The target is a bacterial DksA C4-type domain-containing protein.

Target sequence: MMANPAWKPPLLRKGKEVAELLEAVLWGKEVDLACLPAPASPGEDPELRLRSFLEQIDRAIKAFDTDQYGRCECCGVDLDHLAMDQQPWLARCPAHTGRWAS

Starting binder sequence: SRRRRRRRSSRRRRRFLVIPIFTSIFRLADDEEELEYAWLKAIEVLKSDDNDEEAAEEAAEELAEEIMKKRR

Here is the predicted structure of the unmutated complex.
Amino acid sequence: MMANPAWKPPLLRKGKEVAELLEAVLWGKEVDLACLPAPASPGEDPELRLRSFLEQIDRAIKAFDTDQYGRCECCGVDLDHLAMDQQPWLARCPAHTGRWAS
Amino acid sequence: SRRRRRRRSSRRRRRFLVIPIFTSIFRLADDEEELEYAWLKAIEVLKSDDNDEEAAEEAAEELAEEIMKKRR
Repeated sequence: MMANPAWKPPLLRKGKEVAELLEAVLWGKEVDLACLPAPASPGEDPELRLRSFLEQIDRAIKAFDTDQYGRCECCGVDLDHLAMDQQPWLARCPAHTGRWAS
Repeated sequence: SRRRRRRRSSRRRRRFLVIPIFTSIFRLADDEEELEYAWLKAIEVLKSDDNDEEAAEEAAEELAEEIMKKRR
């Protein structure tokens, strides 16, 4: 269940997409935010959602460089491969997902 | 002379100016190696509100030059 380099290219491409969405929002365009993680609170500012997601993607990319990719950042357990295929930016196991989602 | 941006409402103006520069550079990247390089250089600026706008512009220019050199 070690980190698979094949997840890094899709992760980088997602980061590019999110940066482009952030640019569009700053120019006042309507964008589809359905691909983002759920907002921390209802009505969260689209810019803040996009910046938060960029930071999450960056942490996942950096995890490749430190051999931590695919492990929960809170407890170190291996993350599910199927979940990682769907969401390569995941950094927390189900036990720690949403504990601080206020 | 350059338009020097005063620090009157600089946080919004910095984000407004810097992000288009970096997204243009992301568009120049054609493969995953170039995209990773661009990401490494740009992400600290994209995440932070504390960066000096001059330093951000300089970093973006360097990144564009490096990508263009690799492509010839």

All structures and binding effects here are model predictions, and experiments might show something different.

## Variant 1: positions 15, 19, 26 and 39

The binder receives lysine in place of Arg15, valine in place of Ile19, histidine in place of Phe26 and serine in place of Trp39. It comes out behind the starting design in the prediction, with no reliable bound structure. Originally, Trp39 lies against the target's Leu12, Gly15, Leu54, Ile57 and Ile61 and hydrogen-bonds to its Asp58. Serine is too small to cover that largely nonpolar patch, making it the likeliest culprit among four simultaneous mutations.

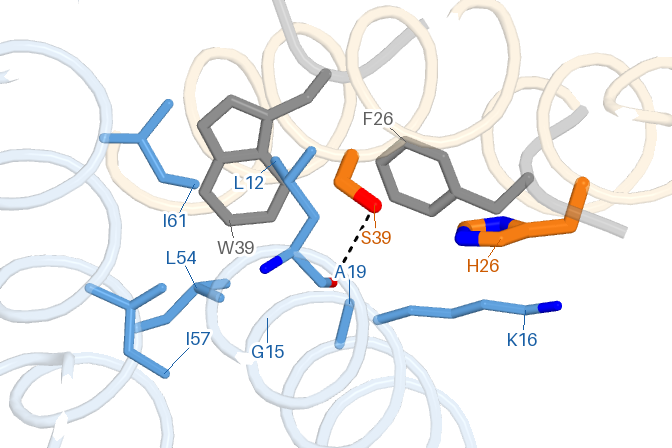
Serine in place of Trp39 and histidine in place of Phe26 near target Leu12, Lys16, Leu54 and Ile61, with old side chains gray, new ones orange and target residues blue. Each close-up shows one of several predicted models, with close polar atoms joined by dashes; the text goes by what most predictions agree on, which may be fewer bonds.

## Variant 2: positions 16, 35 and 36

With leucine in place of Phe16, isoleucine in place of Leu35 and leucine in place of Glu36, the binder comes out behind in the prediction. No dependable complex emerges, so only the old contacts offer clues. Phe16 touches target Leu26, Leu35 touches target Leu12 and Lys16, and Glu36 forms a salt bridge with target Lys8. Leucine cannot supply that bridge, which may be part of the cost.

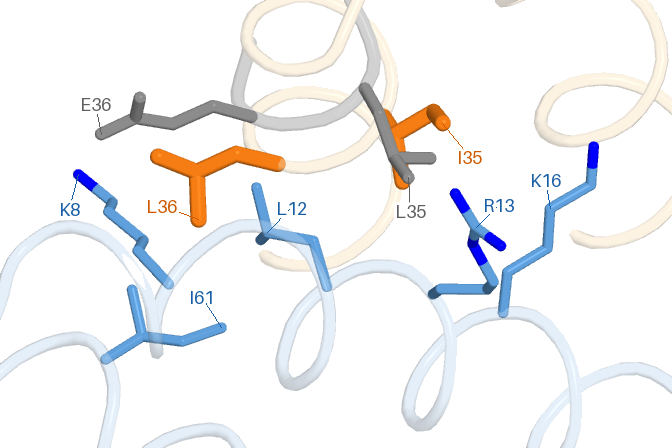
Leucine in place of Glu36 and isoleucine in place of Leu35, with target Lys8, Leu12 and Lys16.

## Variant 3: positions 19, 23 and 32

Valine in place of Ile19, valine in place of Thr23 and aspartate in place of Glu32 together come out ahead in the prediction, giving a new best design so far. Val19 retains the contacts with target Leu22, Glu23 and Leu26. Val23 gives up threonine's hydrogen bond to target Glu23 but rests against that residue, Ala19 and Glu20. Asp32 stays on target Pro9 and adds a salt bridge to Arg13. Either the broader packing or the new charge pair could explain the gain.

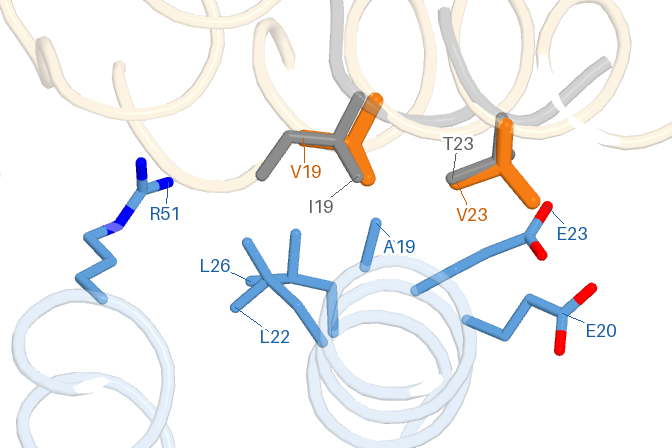
Valine in place of both Ile19 and Thr23, with target Ala19, Glu20, Leu22, Glu23 and Leu26.

## Variant 4: position 72

Glutamine in place of Arg72 comes out level with the best design so far in the prediction and is not kept. Neither side chain makes lasting contact with the target from the end of the binder, so this charge seems to matter little.

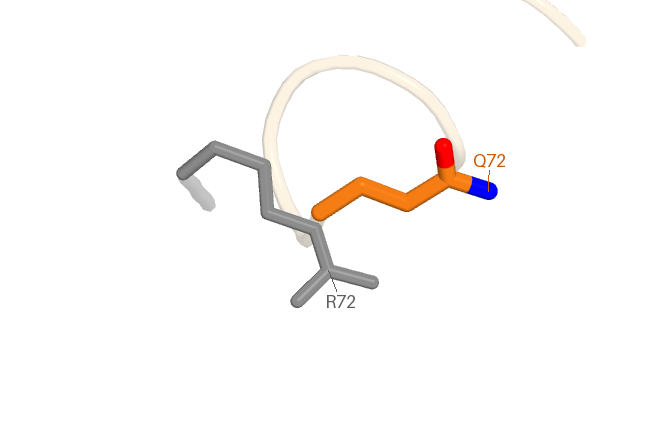
Glutamine in place of Arg72, with the old binder overlaid on the new pose and no target residue near enough to draw.

## Variant 5: positions 8, 16, 26 and 40

This variant has proline in place of Arg8, arginine in place of Phe16, leucine in place of Phe26 and arginine in place of Leu40. It comes out ahead in the prediction, and all four mutations are kept. Arg40 reaches target Asp65 for a salt bridge where leucine made no stable contact, a plausible benefit despite the nearby positive charge of target Lys8. Arg16 still lies against target Leu26, as arginine's long hydrocarbon stem allows. Binder Leu26 keeps target Lys16 but leaves Ala19, which binder Phe22 now touches. Pro8 stays clear of the target.

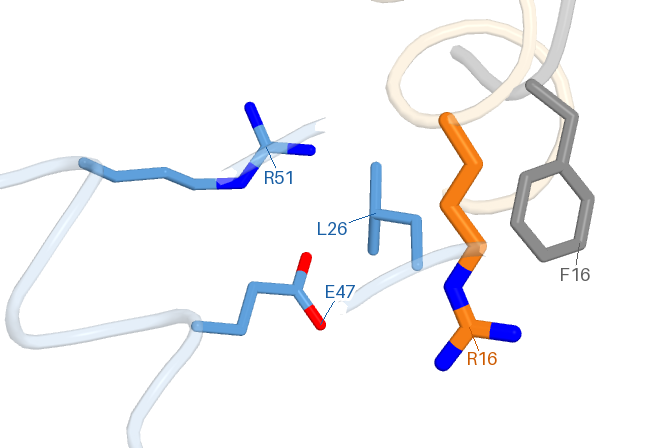
Arginine in place of Phe16 near target Leu26, Glu47 and Arg51, with the old binder overlaid on the new pose.

## Variant 6: positions 15, 19, 36 and 43

Phenylalanine in place of Arg15, leucine in place of Val19, asparagine in place of Glu36 and leucine in place of Ile43 come out behind in the prediction. Both leucines keep their predecessors' partners, and Phe15 trades a backbone hydrogen bond to target Arg51 for packing against that residue and Leu22. Asn36 offers target Lys8 only a hydrogen bond, while the bridges from binder Arg40 to target Asp65 and binder Glu44 to target Lys62 vanish. Weaker charge pairing may outweigh the added packing.

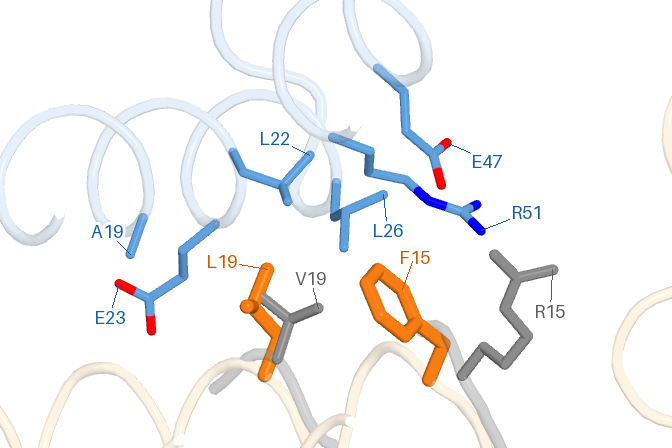
Leucine in place of Val19 and phenylalanine in place of Arg15, with target Leu22, Glu23, Leu26 and Arg51.

## Variant 7: position 20

On its own, threonine in place of Pro20 comes out ahead in the prediction and joins the best design so far. Proline only grazes target Glu23 and Trp27, whereas threonine, whose hydroxyl can both donate and accept, hydrogen-bonds to each. Binder Arg16 also settles against Trp27, although binder Arg15 loses its backbone bond to target Arg51. The new hydrogen bonds probably help, as may removing a proline from within a helix.

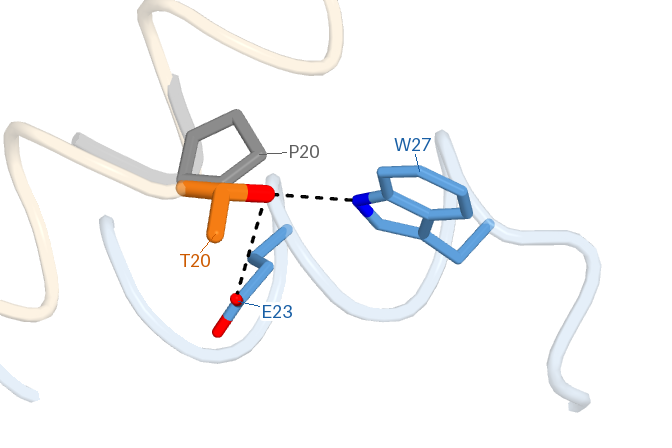
Threonine in place of Pro20, with target Glu23 and Trp27.

## Variant 8: positions 1, 22, 44 and 47

Given asparagine in place of Ser1, isoleucine in place of Phe22, alanine in place of Glu44 and arginine in place of Lys47, the binder comes out about even in the prediction. None of these is retained. Ile22 loses touch with target Ala19. Ala44 removes both a bridge to target Lys62 and a likely repulsion from Asp58, while Arg47 preserves lysine's bridge to Asp58. Binder Asp49 gains a bridge to target Arg51, so gains and losses may cancel.

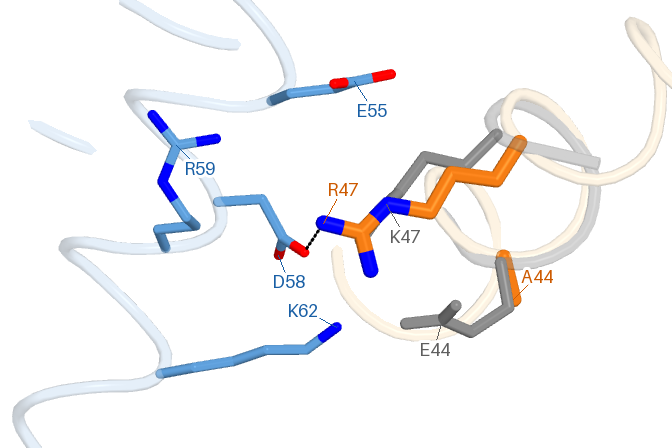
Arginine in place of Lys47 and alanine in place of Glu44, with target Asp58 and Lys62.

## Variant 9: positions 22, 23, 46 and 47

The mutations are arginine in place of Phe22, isoleucine in place of Val23, asparagine in place of Leu46 and glutamate in place of Lys47. In the prediction they come out far behind. Arg22 bridges to target Asp58, Glu47 switches from Asp58 to target Lys62, and Ile23 keeps valine's partners. However, Asn46 loses leucine's faint contact with target Arg51 and Leu54, and the bonds from binder Thr20 to target Trp27 and binder Glu44 to Lys62 disappear. New salt bridges apparently do not compensate for the wider disturbance.

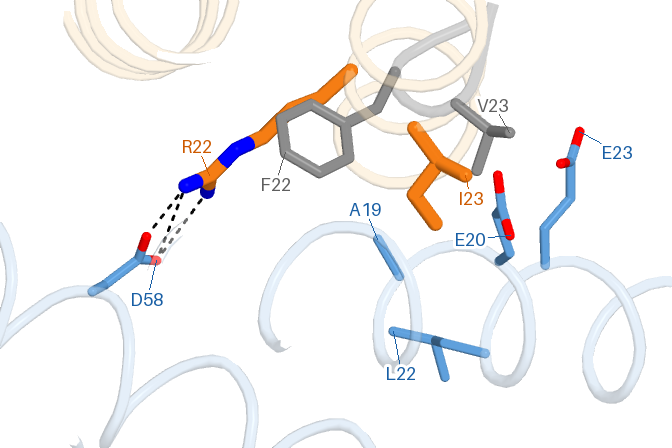
Isoleucine in place of Val23 and arginine in place of Phe22, with target Ala19, Glu20, Glu23 and Asp58.

## Variant 10: positions 35, 44 and 46

Phenylalanine in place of Leu35, tyrosine in place of Glu44 and glutamate in place of Leu46 also come out far behind in the prediction. Phe35 keeps target Leu12 and Lys16 but loses Arg13, and Tyr44 drops the bridge to target Lys62. Yet Glu46 gains a bridge to target Arg51, and binder Lys47 one to target Glu55. These contacts hardly explain so large a loss, though both this variant and the previous one put a polar group where Leu46 lay near target Leu54.

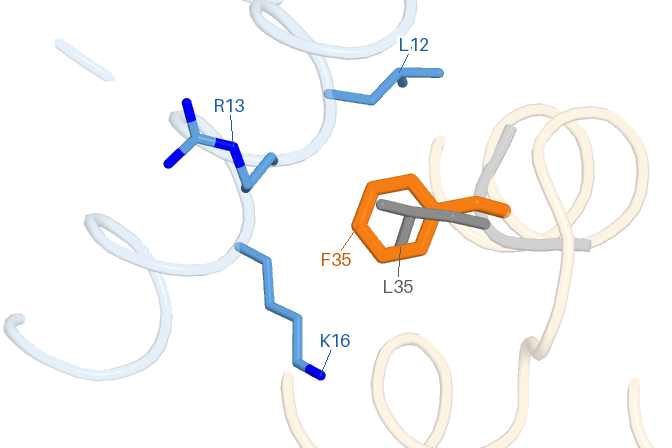
Phenylalanine in place of Leu35, with target Leu12, Arg13 and Lys16.

## Variant 11: position 43

Methionine in place of Ile43 comes out behind in the prediction. Both side chains rest against target Asp58, but neighboring binder Glu44 loses its bridge to target Lys62, along with its unfavorable closeness to Asp58. The contacts leave the cause unclear.

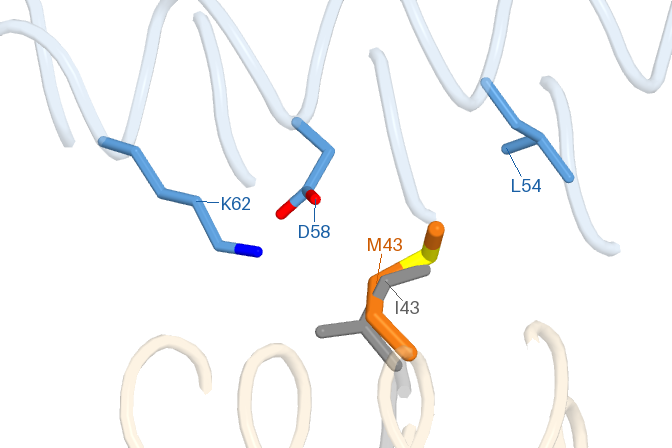
Methionine in place of Ile43, with target Leu54, Asp58 and Lys62.

## Variant 12: positions 15, 32, 36 and 47

With isoleucine in place of Arg15, proline in place of Asp32, lysine in place of Glu36 and aspartate in place of Lys47, the binder comes out far behind in the prediction. It has no trustworthy bound arrangement. Asp32, Glu36 and Lys47 had bridged to target Arg13, Lys8 and Asp58, respectively. The mutations remove the first charge and reverse the other two, probably turning attraction into repulsion.

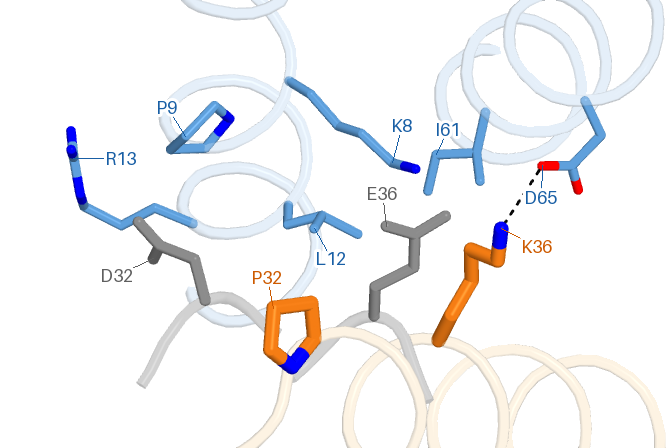
Lysine in place of Glu36 and proline in place of Asp32, with target Lys8, Pro9, Leu12 and Arg13.

## Variant 13: positions 43, 50 and 63

Methionine in place of Ile43 returns, now with glutamate in place of Asp50 and valine in place of Leu63. The trio comes out ahead in the prediction and is carried forward. Met43 again touches target Asp58, and binder Glu44 again loses its contacts. Glu50, one carbon longer than aspartate, newly reaches target Arg51 and forms a salt bridge. Since methionine alone did worse and Val63 has no persistent target contact, Glu50 is the likeliest source of the gain, though it is not tested alone.

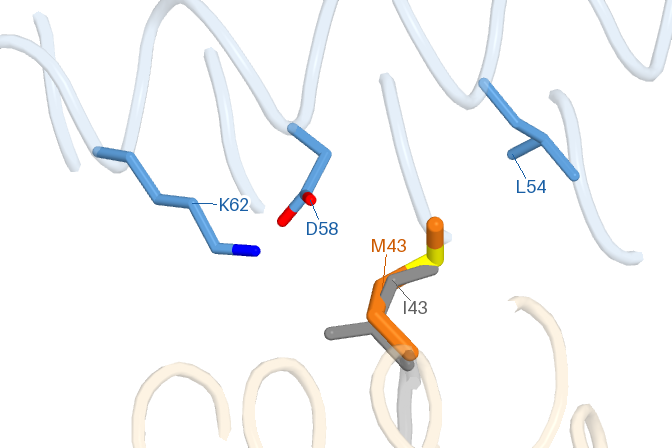
Methionine in place of Ile43, shown beside target Leu54, Asp58 and Lys62.

## Variant 14: positions 23, 27 and 32

Proline in place of Val23, asparagine in place of Arg27 and glutamate in place of Asp32 come out far behind in the prediction. Pro23 keeps valine's partners but may distort the helix, which would fit binder Thr20 losing both hydrogen bonds. Asn27 exchanges a salt bridge with target Glu20 for a hydrogen bond to Lys16. Glu32, as in the starting design, fails to bridge to target Arg13, suggesting that the shorter acid fits this spot better.

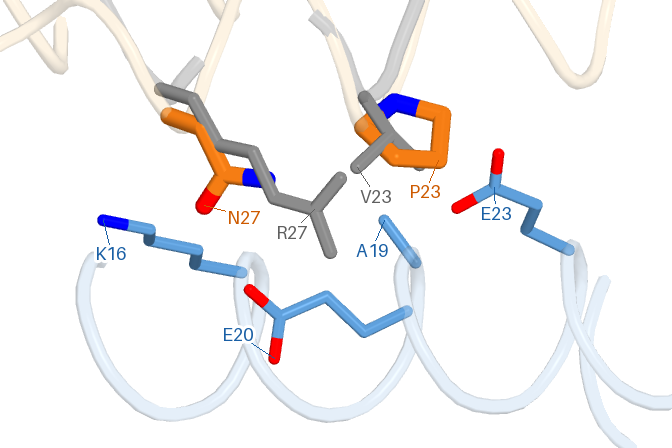
Proline in place of Val23 and asparagine in place of Arg27, with target Lys16, Ala19, Glu20 and Glu23.

## Variant 15: position 46

Phenylalanine in place of Leu46 comes out roughly level in the prediction, so leucine stays. The ring sits against target Leu54, which leucine merely brushes. The site seems to tolerate a larger nonpolar side chain without rewarding it.

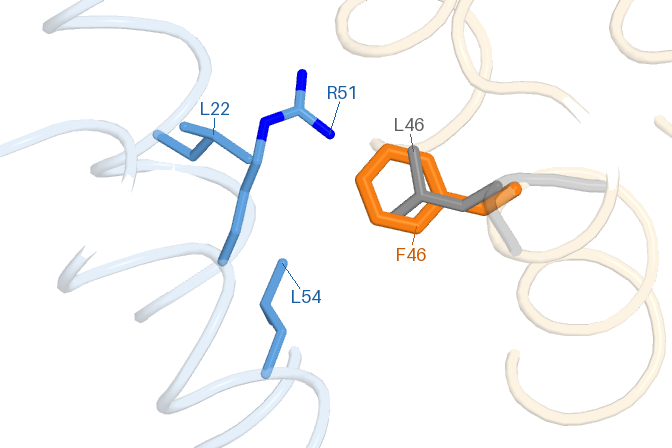
Phenylalanine in place of Leu46, with target Leu22, Arg51 and Leu54.

## Variant 16: positions 6, 22, 47 and 70

Here the binder takes asparagine in place of Arg6, isoleucine in place of Phe22, arginine in place of Lys47 and arginine in place of Lys70. It comes out ahead in the prediction, becoming the best design so far. The contacts do not explain why. Ile22 leaves target Ala19, Arg47 loses the bridge to target Asp58 while remaining near Lys62, and binder Thr20 loses its bond to target Glu23. Positions 6 and 70 make no lasting target contact before or after.

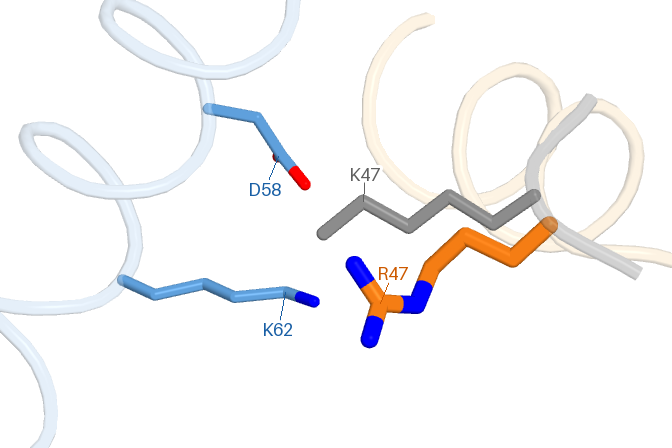
Arginine in place of Lys47, with target Asp58 and Lys62.

## Variant 17: position 36

Glycine in place of Glu36 comes out behind in the prediction and is dropped. Glutamate bridges to target Lys8 and lies against Leu12, whereas glycine loses the bridge and scarcely reaches Leu12. Glycine also tends to destabilize helices. Leucine, asparagine and lysine here all appeared in losing combinations, and this single mutation supports the inference that the acidic side chain matters.

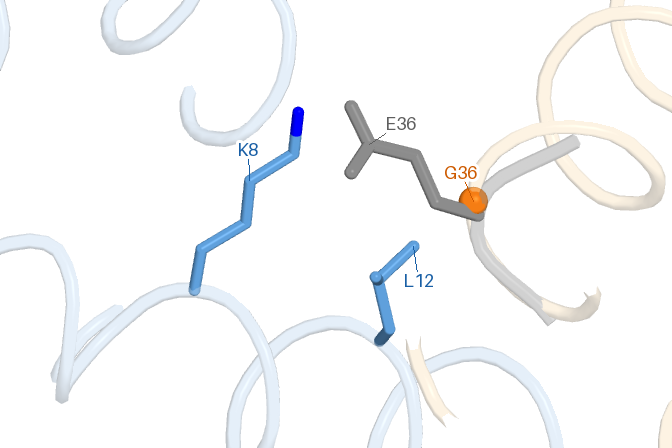
Glycine in place of Glu36, with target Lys8 and Leu12.

## What the target wants from a binder

The best design overall is variant 16, which includes the mutations of variants 3, 5, 7 and 13. It comes out far ahead of the starting design in the prediction, with a confidently modelled interface.

Final binder sequence: SRRRRNRPSSRRRRRRLVVTIIVSILRLADDDEELEYAWRKAMEVLRSDENDEEAAEEAAEEVAEEIMKRRR

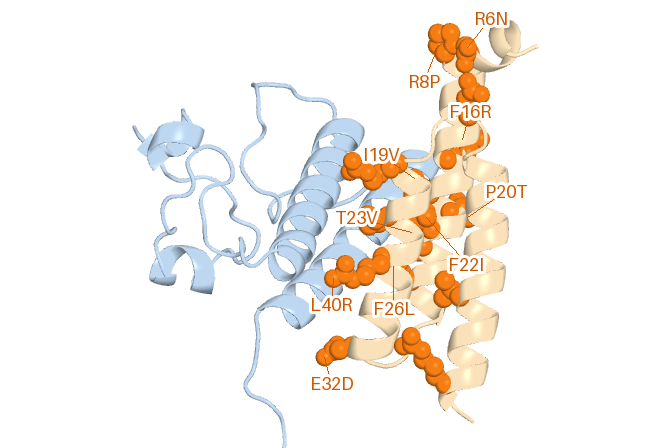
The final complex, with the target pale blue, the binder pale orange and side chains that differ from the start as orange spheres.

The predictions favor a nonpolar center spread over two binder helices. On one, Trp39 supplies a large ring for the target's patch around Leu12, Leu54, Ile57 and Ile61, and Leu35 adds packing on Leu12. On the other, compact valines at 19 and 23 cover the target's stretch from Ala19 to Leu26. Beside them, a small hydroxyl side chain, Thr20, bonds to target Trp27.

Around this center, the predictions favor matched charges: binder Asp32 and Glu36 for target Arg13 and Lys8, and binder Arg15, Arg27 and Arg40 for target Glu47, Glu20 and Asp65. Of these, only Glu36 is tested alone.

They disfavor proline at 20 and glycine at 36. On the weaker evidence of combined mutations, it also seems best to avoid shrinking Trp39, putting proline at 23, reversing the charge at 36 or 47, or making position 46 polar.